The binder, an antibody Fv, covers a mostly helical surface on a carrier domain-containing protein from Streptomycetaceae. Exposed hydrophobic side chains lie there among charged ones.

Target sequence: MYDILTSILTSRFRVKPELIRPDAPVRALGLDSLFMVELSLVLRKDPGVHVEVGDLLGADTLAELARAIERKHHASA

Starting binder: VH: QVQLQQSGPELVKPGASVKISCKASGYTFTDYGISWVKQRPGEGPEWIGRIIPVLDEISSTGKFKDKATLTADKSSNTAYIHLSSLTSEDSAVYFCARIGEGFAMDYWGQGTTLTVSS VL: DIQMTQSPASLSASVGEAVTITCRLSENIGDNLAWYQQKQGKSPQLLVYRADFLAEGVPSRFSGSGSGTQFSLKINSLQPEDFGTYYCQHAGGGSSTFGGGTKLEIK

Here is the predicted structure of the unmutated complex.
Amino acid sequence: MYDILTSILTSRFRVKPELIRPDAPVRALGLDSLFMVELSLVLRKDPGVHVEVGDLLGADTLAELARAIERKHHASA
Amino acid sequence: QVQLQQSGPELVKPGASVKISCKASGYTFTDYGISWVKQRPGEGPEWIGRIIPVLDEISSTGKFKDKATLTADKSSNTAYIHLSSLTSEDSAVYFCARIGEGFAMDYWGQGTTLTVSS
Amino acid sequence: DIQMTQSPASLSASVGEAVTITCRLSENIGDNLAWYQQKQGKSPQLLVYRADFLAEGVPSRFSGSGSGTQFSLKINSLQPEDFGTYYCQHAGGGSSTFGGGTKLEIK
Repeated sequence: MYDILTSILTSRFRVKPELIRPDAPVRALGLDSLFMVELSLVLRKDPGVHVEVGDLLGADTLAELARAIERKHHASA
Repeated sequence: QVQLQQSGPELVKPGASVKISCKASGYTFTDYGISWVKQRPGEGPEWIGRIIPVLDEISSTGKFKDKATLTADKSSNTAYIHLSSLTSEDSAVYFCARIGEGFAMDYWGQGTTLTVSS
Repeated sequence: DIQMTQSPASLSASVGEAVTITCRLSENIGDNLAWYQQKQGKSPQLLVYRADFLAEGVPSRFSGSGSGTQFSLKINSLQPEDFGTYYCQHAGGGSSTFGGGTKLEIK
């Protein structure tokens, strides 16, 4: 999930690749709650993971965000 | 059938305040943003700001920062705009709109006409 | 400040013709551009998001293109219901701006 997230951040949100690290604070990348709305909608189309915005808001770092998405993906299995 | 139903027209005097409601239905309210847009007669739309209801997180232009207060009530799926210290320049139609993919406003309320007249 | 220039300001065309409306920005905005149609007395309606994705329910005669600083909306085979005003929007996430509009009149 982390690699999918980083691909979305660079391609869709235009985050500079040098700022992308697992411990990077989400807020330091300029990713506010509106970007969480967009991320949830993008994930529903590709790779097809259903997450609610509330599921994403507890993550402080990119690694935590990736784990939150991963939990929702595996919970459907 | 996403729907945004706005409150009815308002006629108010200068110096008063008004609160316009935008009731959402047909989707999960906390998964989207709500924008507010002002449009004066014969003019194009002007973006006021937006709220992300799940966190009550607000962003607005500097022009509207002291004029408009955005709130949301998650229990009733309703967004509000509060306009204060009204002048004739505030006379316009006010729209709410859902922020969807691409940060675009994919569904709009019907508009609320505000007339500020002495 | 990002400047947006929408052109033309007004346009007349006949049913069945194709028209193109353009939006130019002073800065690269990627694909964060939306197009709306507004009929007089009505709310705007989304036509295109992210420069070239057609909104749900929008007829295929509408198409968007462009990236960076220049974007276009094309309407193929104009229909009587297509007259109205068209707006581009920089959908920038943290703030938003609309273009000046293009009034489309059907001859």

The surface includes Leu34, Phe35, Val37, Leu41 and Leu57, along with Arg12, Arg14, Glu38, Arg44 and Lys45. Binder residues are marked VH or VL and numbered sequentially along each chain; unmarked residues are the target's. Every structure and outcome here comes from prediction, not from experiment. Each mutant is built on, and compared with, the best design so far, called the incumbent.

## Aromatics in CDR-H2

VH Val54 grazes Val53 and Leu57, and VH Leu55 rests on Leu57. What follows from VH p.Val54Tyr with VH p.Leu55Phe?

Predicted affinity stays about level, so the incumbent remains. Both rings pack against Val53 and Leu57, the tyrosine also reaching Gly54 and the phenylalanine Ser33. This patch seems to accept bulk without rewarding it.

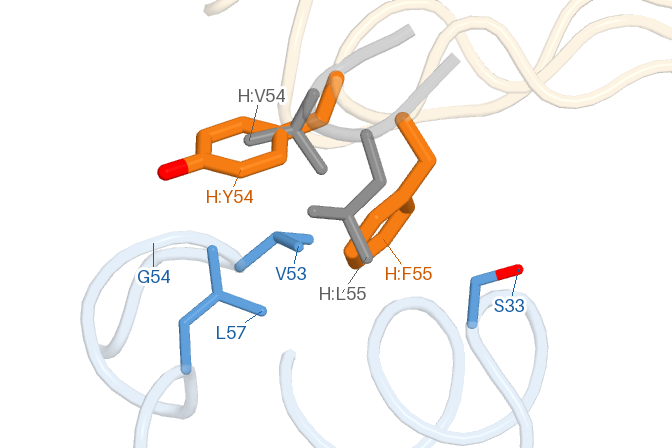
VH p.Val54Tyr and p.Leu55Phe beside Ser33, Val53, Gly54 and Leu57, with old side chains gray, new ones orange and target residues blue. Here and below, any dashes link polar atoms that lie close in one sampled model; the discussion ignores those that don't recur across predictions.

## The tip of CDR-H3

VH Glu101 forms salt bridges with Arg12 and Lys45, while the VH Gly102 backbone hydrogen-bonds to Glu38. How does VH p.Glu101Met with VH p.Gly102Gln fare?

The mutant is predicted to bind worse, and its placement is uncertain. Methionine cannot pair with positive charges, and glutamine may crowd the loop; either could be responsible.

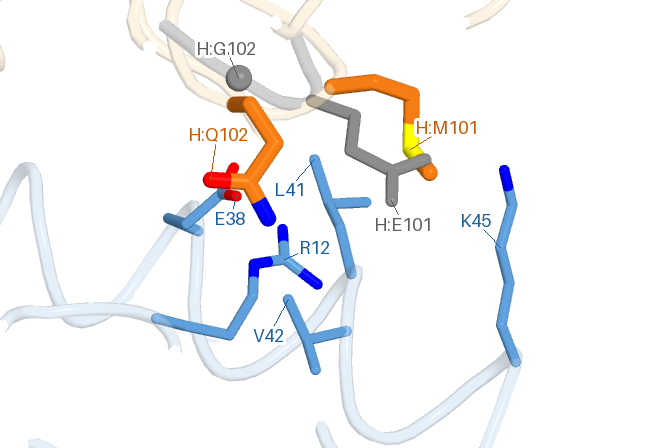
VH p.Glu101Met and p.Gly102Gln overlaid on the earlier pose, near Arg12, Glu38 and Lys45.

## Lysine in CDR-H1

VH Gly33 makes only faint contact with Val37. What does VH p.Gly33Lys do?

Predicted affinity falls sharply, and no reliable pose emerges. A long, charged side chain probably finds too little room against this hydrophobic stretch.

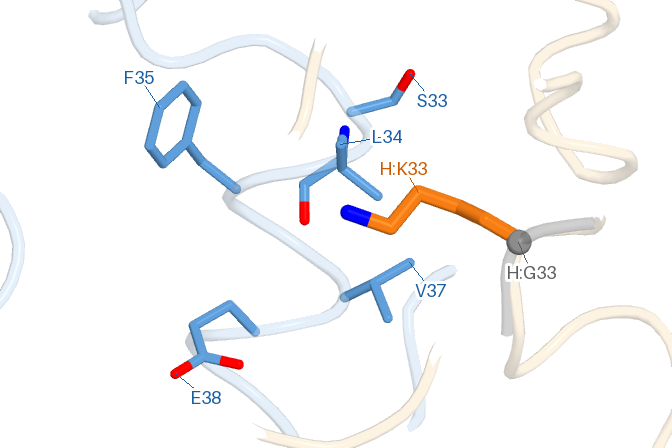
VH p.Gly33Lys overlaid on the earlier pose, near Leu34, Val37 and Glu38.

## A valine in each chain

VH Phe103 packs against Leu34, and VL Ala91 has no consistent target contact. Where does VH p.Phe103Val with VL p.Ala91Val lead?

The pair is predicted to improve binding and becomes the incumbent. VH Val103 touches Phe35 as well as Leu34, while VL Val91 stays out of contact. The smaller VH side chain may fit more closely, but an indirect effect from VL is also possible.

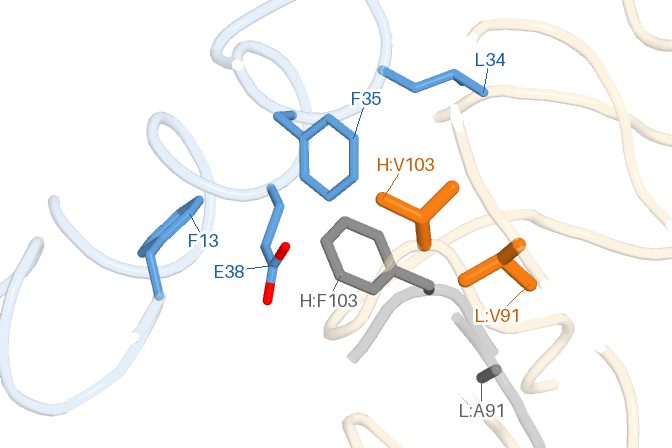
VH p.Phe103Val and VL p.Ala91Val with Leu34 and Phe35.

## Asparagine and histidine

VH Glu57 hydrogen-bonds to Ser33. VL Arg50 forms a salt bridge with Glu38, packs on Phe35, and hydrogen-bonds to the Arg12 backbone and, through its own backbone, to Arg14. What comes of VH p.Glu57Asn with VL p.Arg50His?

Predicted affinity falls. The asparagine only brushes Ser33, and the histidine packs and hydrogen-bonds with Glu38 alone. Shorter and largely uncharged, histidine probably cannot replace arginine's network, though the lost Ser33 bond may also count.

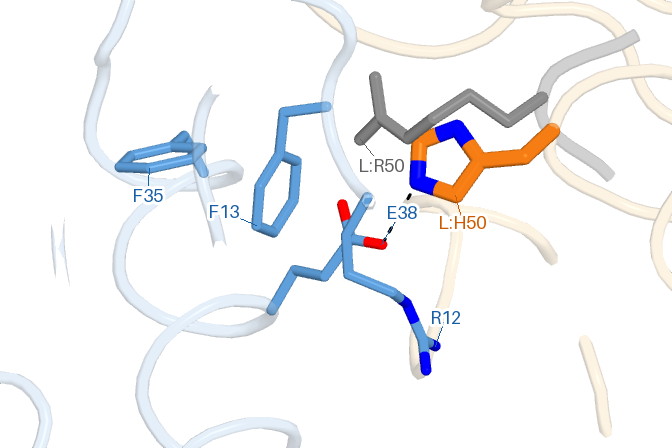
VL p.Arg50His with Arg12, Phe13, Phe35 and Glu38.

## Two isoleucines

VH Ile52 lies against Ser33, Leu34 and Val37, and VH Ile99 against Leu34. How does the interface respond to VH p.Ile52Asn with VH p.Ile99Val?

The mutant is predicted to bind far worse and cannot be placed with confidence. One mutation adds polarity and the other removes a carbon, so together they likely weaken the hydrophobic cover over Leu34.

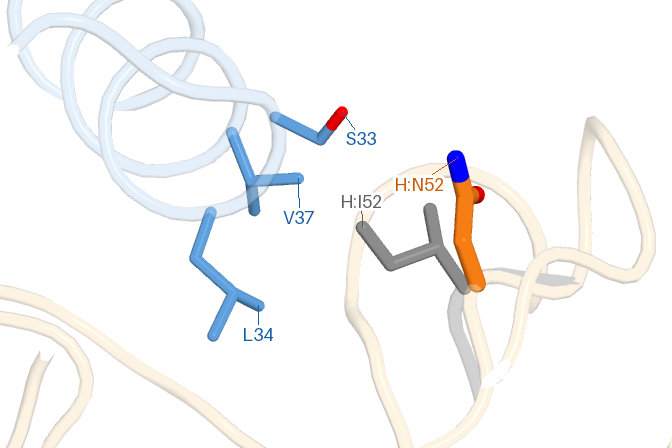
VH p.Ile52Asn overlaid on the earlier pose, near Ser33, Leu34 and Val37.

## Phenylalanine and serine

VH Val103 contacts Leu34 and Phe35, whereas VL Gly94 has no stable target partner. What happens with VH p.Val103Phe and VL p.Gly94Ser?

Predicted binding barely changes, and the incumbent stays. The ring packs on Leu34 and Val37, CDR-H2 contacts rearrange, and the serine makes no lasting contact. This cautions against crediting the earlier gain to VH Val103 alone.

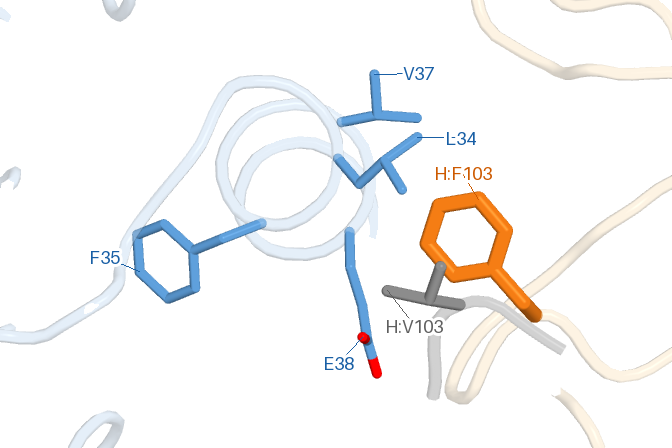
VH p.Val103Phe with Leu34, Phe35 and Val37.

## An amide facing Arg44

VH Asp31 packs against Arg44 and forms a salt bridge with it; VH Ile34 has no regular target contact. What is the effect of VH p.Asp31Asn with VH p.Ile34Met?

Predicted affinity holds steady, and neither is kept. Asparagine retains the packing and hydrogen-bonds to Arg44, while methionine stays out of contact. A neutral polar partner appears sufficient here.

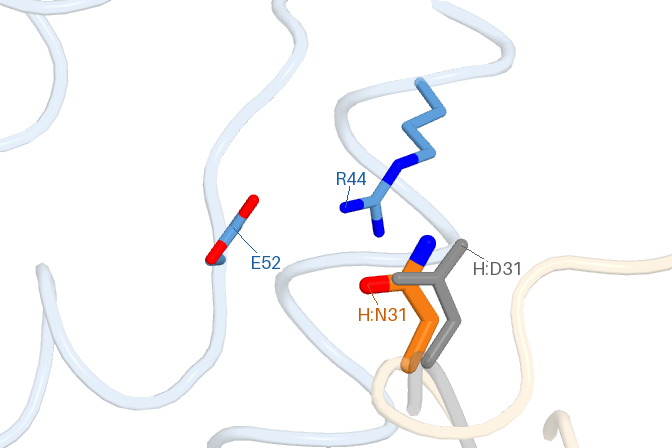
VH p.Asp31Asn with Arg44 and Glu52.

## Around CDR-L2

Framework residue VL Tyr49 skims Arg12, and VL Arg50 links Arg12, Arg14, Phe35 and Glu38. How do VL p.Tyr49Phe and VL p.Arg50Thr perform together?

They are predicted to impair binding. The phenylalanine loses touch and the threonine only grazes Arg12. VL Asp52 also loses its salt bridge to Arg14, and VL Phe53 its packing on Arg12, suggesting that the whole loop loosens.

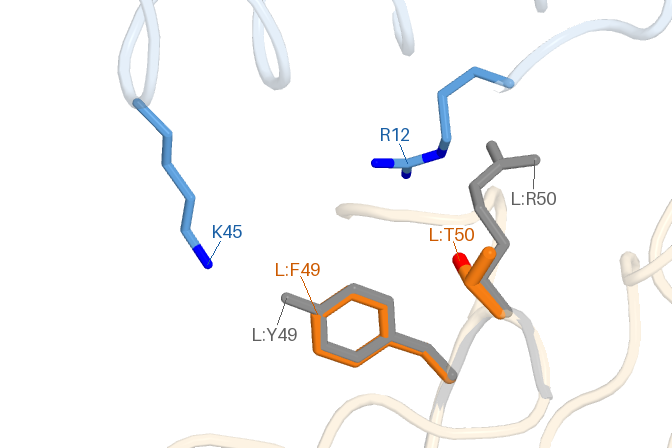
VL p.Tyr49Phe and p.Arg50Thr near Arg12 and Lys45, with the old binder overlaid on the new pose.

## Position 50 in both chains

VH Arg50 packs on Leu34, and VL Arg50 pairs with Glu38 among its other contacts. What results from VH p.Arg50Leu with VL p.Arg50Glu?

Predicted affinity falls steeply, leaving no dependable pose. Repulsion between the new glutamate and Glu38 is a plausible cause, although the VH mutation may contribute.

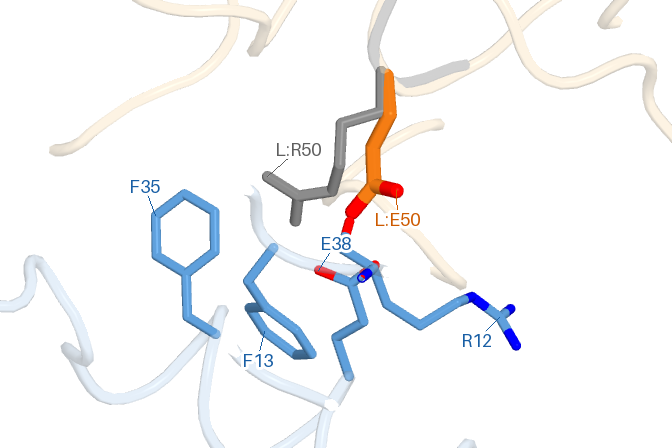
VL p.Arg50Glu overlaid on the earlier pose, near Arg12, Phe35 and Glu38.

## Aspartate facing Ser33

VH Glu57 hydrogen-bonds to Ser33. What does VH p.Glu57Asp change?

Predicted binding is essentially the same, so glutamate stays. Aspartate makes the bond too, suggesting that either length of acid serves.

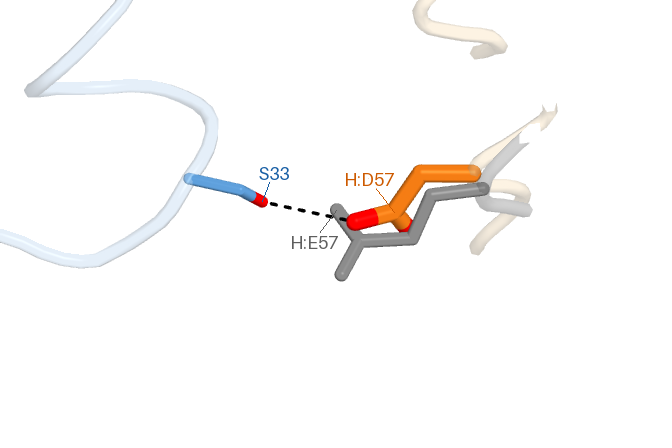
VH p.Glu57Asp with Ser33.

## Alanine in CDR-L1

VL Asp31 packs against Arg14 and forms a salt bridge with it. How does VL p.Asp31Ala turn out?

Predicted affinity rises markedly, making this the incumbent. Alanine still packs on Arg14, VL Tyr49 gains a hydrogen bond to Arg12, and VL Arg50 trades its backbone bond to Arg14 for packing. Arg14 already has an acidic partner in VL Asp52, so removing another may save the cost of shedding water and let the neighbors settle.

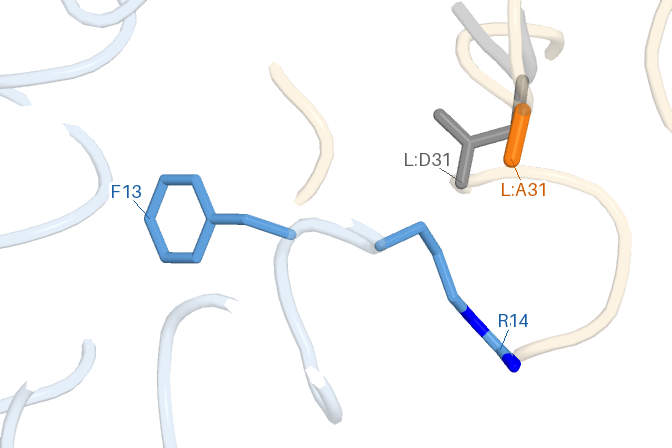
VL p.Asp31Ala with Phe13 and Arg14.

## Added carbons in CDR-H3

VH Gly100 lightly touches Glu38 and Leu41, and VH Val103 packs on Leu34 and Phe35. What do VH p.Gly100Ala and VH p.Val103Leu bring?

The mutant is predicted to bind much worse. Alanine adds no contact and leucine keeps only Leu34, while VH Ile99 leaves Leu34, VL Asn32 leaves Phe35, and VL Tyr49 loses its Arg12 bond. Since phenylalanine was tolerated at VH 103, size there is an unlikely explanation by itself; leucine's shape or the loss of glycine's flexibility may disturb the loop.

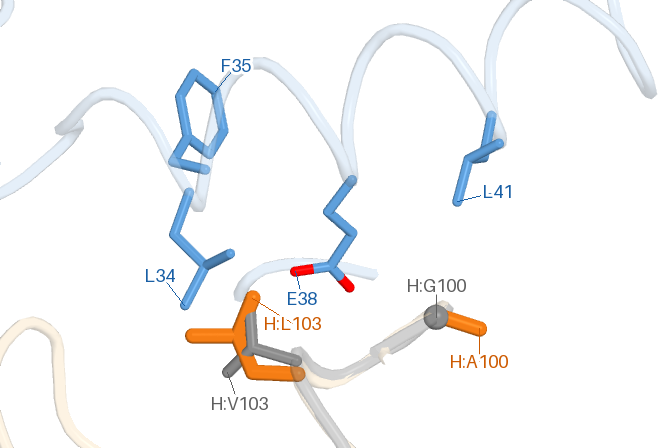
VH p.Gly100Ala and p.Val103Leu with Leu34, Phe35, Glu38 and Leu41.

## Histidine and leucine in VL

VL Asn32 sits against Phe35, and VL Phe53 against Arg12 and Arg14. How does VL p.Asn32His with VL p.Phe53Leu compare?

The pair is predicted to impair binding severely. Histidine holds no steady contact, leucine merely brushes Arg14, and the VL Tyr49 bond to Arg12 disappears. A flat ring may suit the arginines better than leucine does, but the lost Phe35 contact could matter as much.

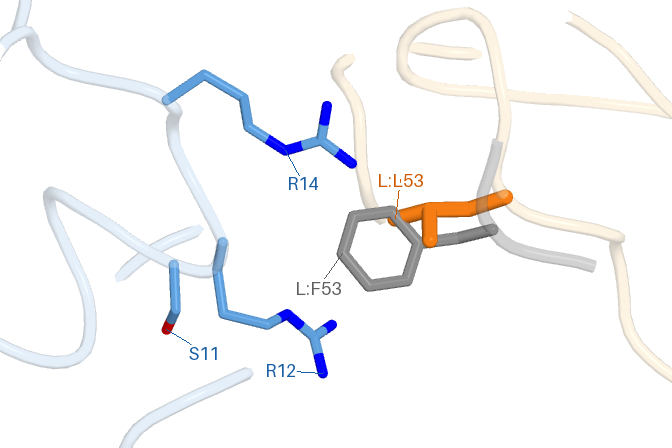
VL p.Phe53Leu with Ser11, Arg12 and Arg14.

## Two glycines

VH Gly33 grazes Val37, and VL Gly94 now grazes Asp32. What follows from VH p.Gly33Ala with VL p.Gly94Ser?

This mutant is predicted to bind better and becomes the incumbent. Alanine lightly touches Leu34 and Val37; serine has no persistent contact. A methyl group may fit where lysine could not, or the loops may stiffen. Contacts this faint do not establish which mutation helps.

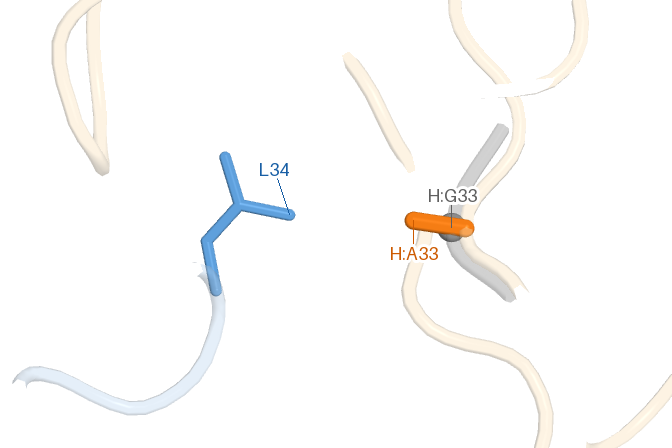
VH p.Gly33Ala with Leu34.

## Aspartate in CDR-L2

VL Arg50 now packs on Phe13 and Arg14, bonds to the Arg12 backbone and pairs with Glu38. What does VL p.Arg50Asp do?

Predicted affinity falls a long way. Aspartate forms a salt bridge with Arg12 but sits close to the like charge of Glu38, and VL Asn32, VL Tyr49 and VL Asp52 all lose contacts. This lone mutation shows the position's importance, probably because arginine both complements Glu38 and supports its neighbors.

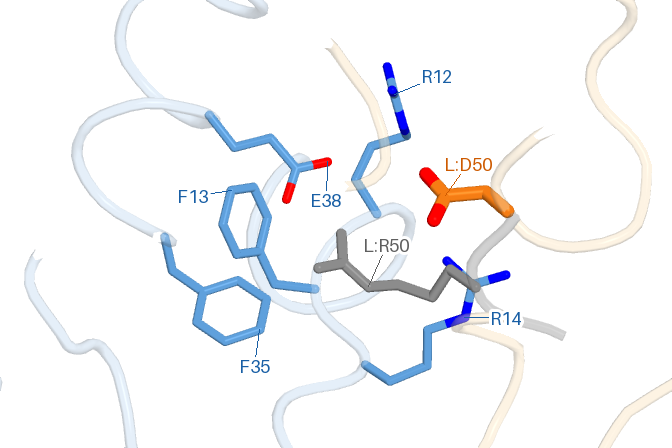
VL p.Arg50Asp with Arg12, Phe13, Arg14 and Glu38.

## Aspartate and proline

VH Leu55 rests on Leu57, and VL Arg50 spans Arg12, Phe13, Arg14 and Glu38. Where does VH p.Leu55Asp with VL p.Arg50Pro lead?

The mutant is predicted to bind far worse. Aspartate hydrogen-bonds to Ser33, proline makes no stable contact, and the binder shifts. CDR-H1 gains contacts, but VH Ile52, VH Ile99 and VH Gly102 lose their holds on Val37, Leu34 and Glu38, respectively. Losing both an arginine anchor and a hydrophobic contact may let the binder slide.

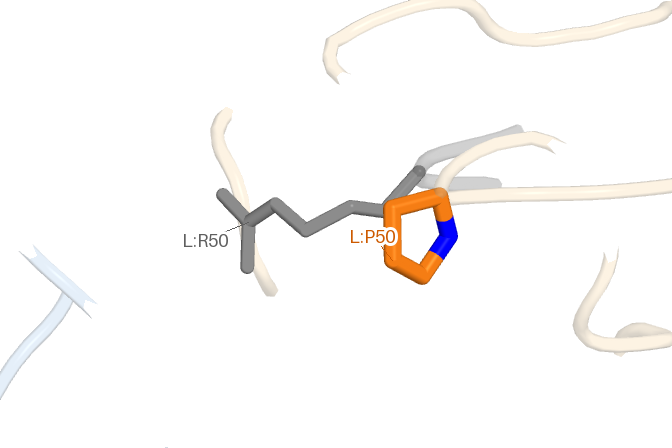
VL p.Arg50Pro, with the old binder overlaid on the new pose and no target residue near enough to draw.

## What the target favors

The best design carries VH p.Gly33Ala and p.Phe103Val with VL p.Asp31Ala, p.Ala91Val and p.Gly94Ser. It is predicted to bind far better than the start, with a confidently modelled interface.

Final binder: VH: QVQLQQSGPELVKPGASVKISCKASGYTFTDYAISWVKQRPGEGPEWIGRIIPVLDEISSTGKFKDKATLTADKSSNTAYIHLSSLTSEDSAVYFCARIGEGVAMDYWGQGTTLTVSS VL: DIQMTQSPASLSASVGEAVTITCRLSENIGANLAWYQQKQGKSPQLLVYRADFLAEGVPSRFSGSGSGTQFSLKINSLQPEDFGTYYCQHVGGSSSTFGGGTKLEIK

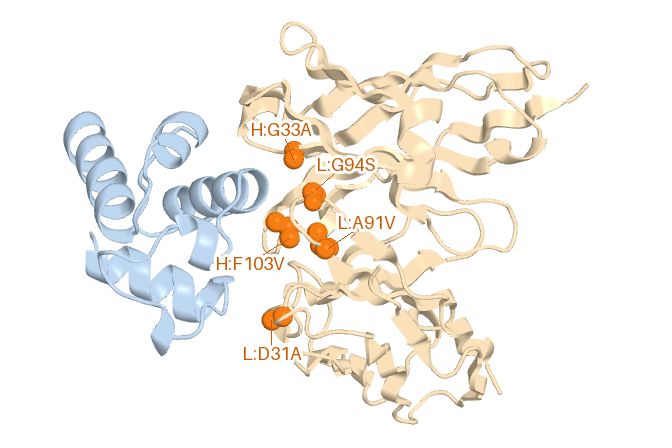
The final complex, with the target pale blue, the binder pale orange and side chains that differ from the start as orange spheres.

The predictions favor hydrophobic cover over Leu34, Phe35 and Val37, supplied by VH Ile52, VH Ile99 and valine or phenylalanine at VH 103. They favor small residues at VH 33, VH 100 and VH 102, and VH Glu101 facing Arg12 and Lys45. On the light chain they favor VL Arg50 opposite Glu38, VL Asn32 against Phe35, and VL Tyr49, VL Asp52 and VL Phe53 around Arg12 and Arg14, with alanine rather than aspartate at VL 31. Much of this rests on paired mutations; the clearest evidence concerns VH 33, VL 31 and VL 50.

There is more freedom at VH 54 and VH 55, which accept aromatics, at VH 57, which takes either acid, and at VH 31, which tolerates an amide. The predictions argue against replacing VL Arg50, especially with an acid, against lysine at VH 33, and against thinning the hydrophobic cover on Leu34.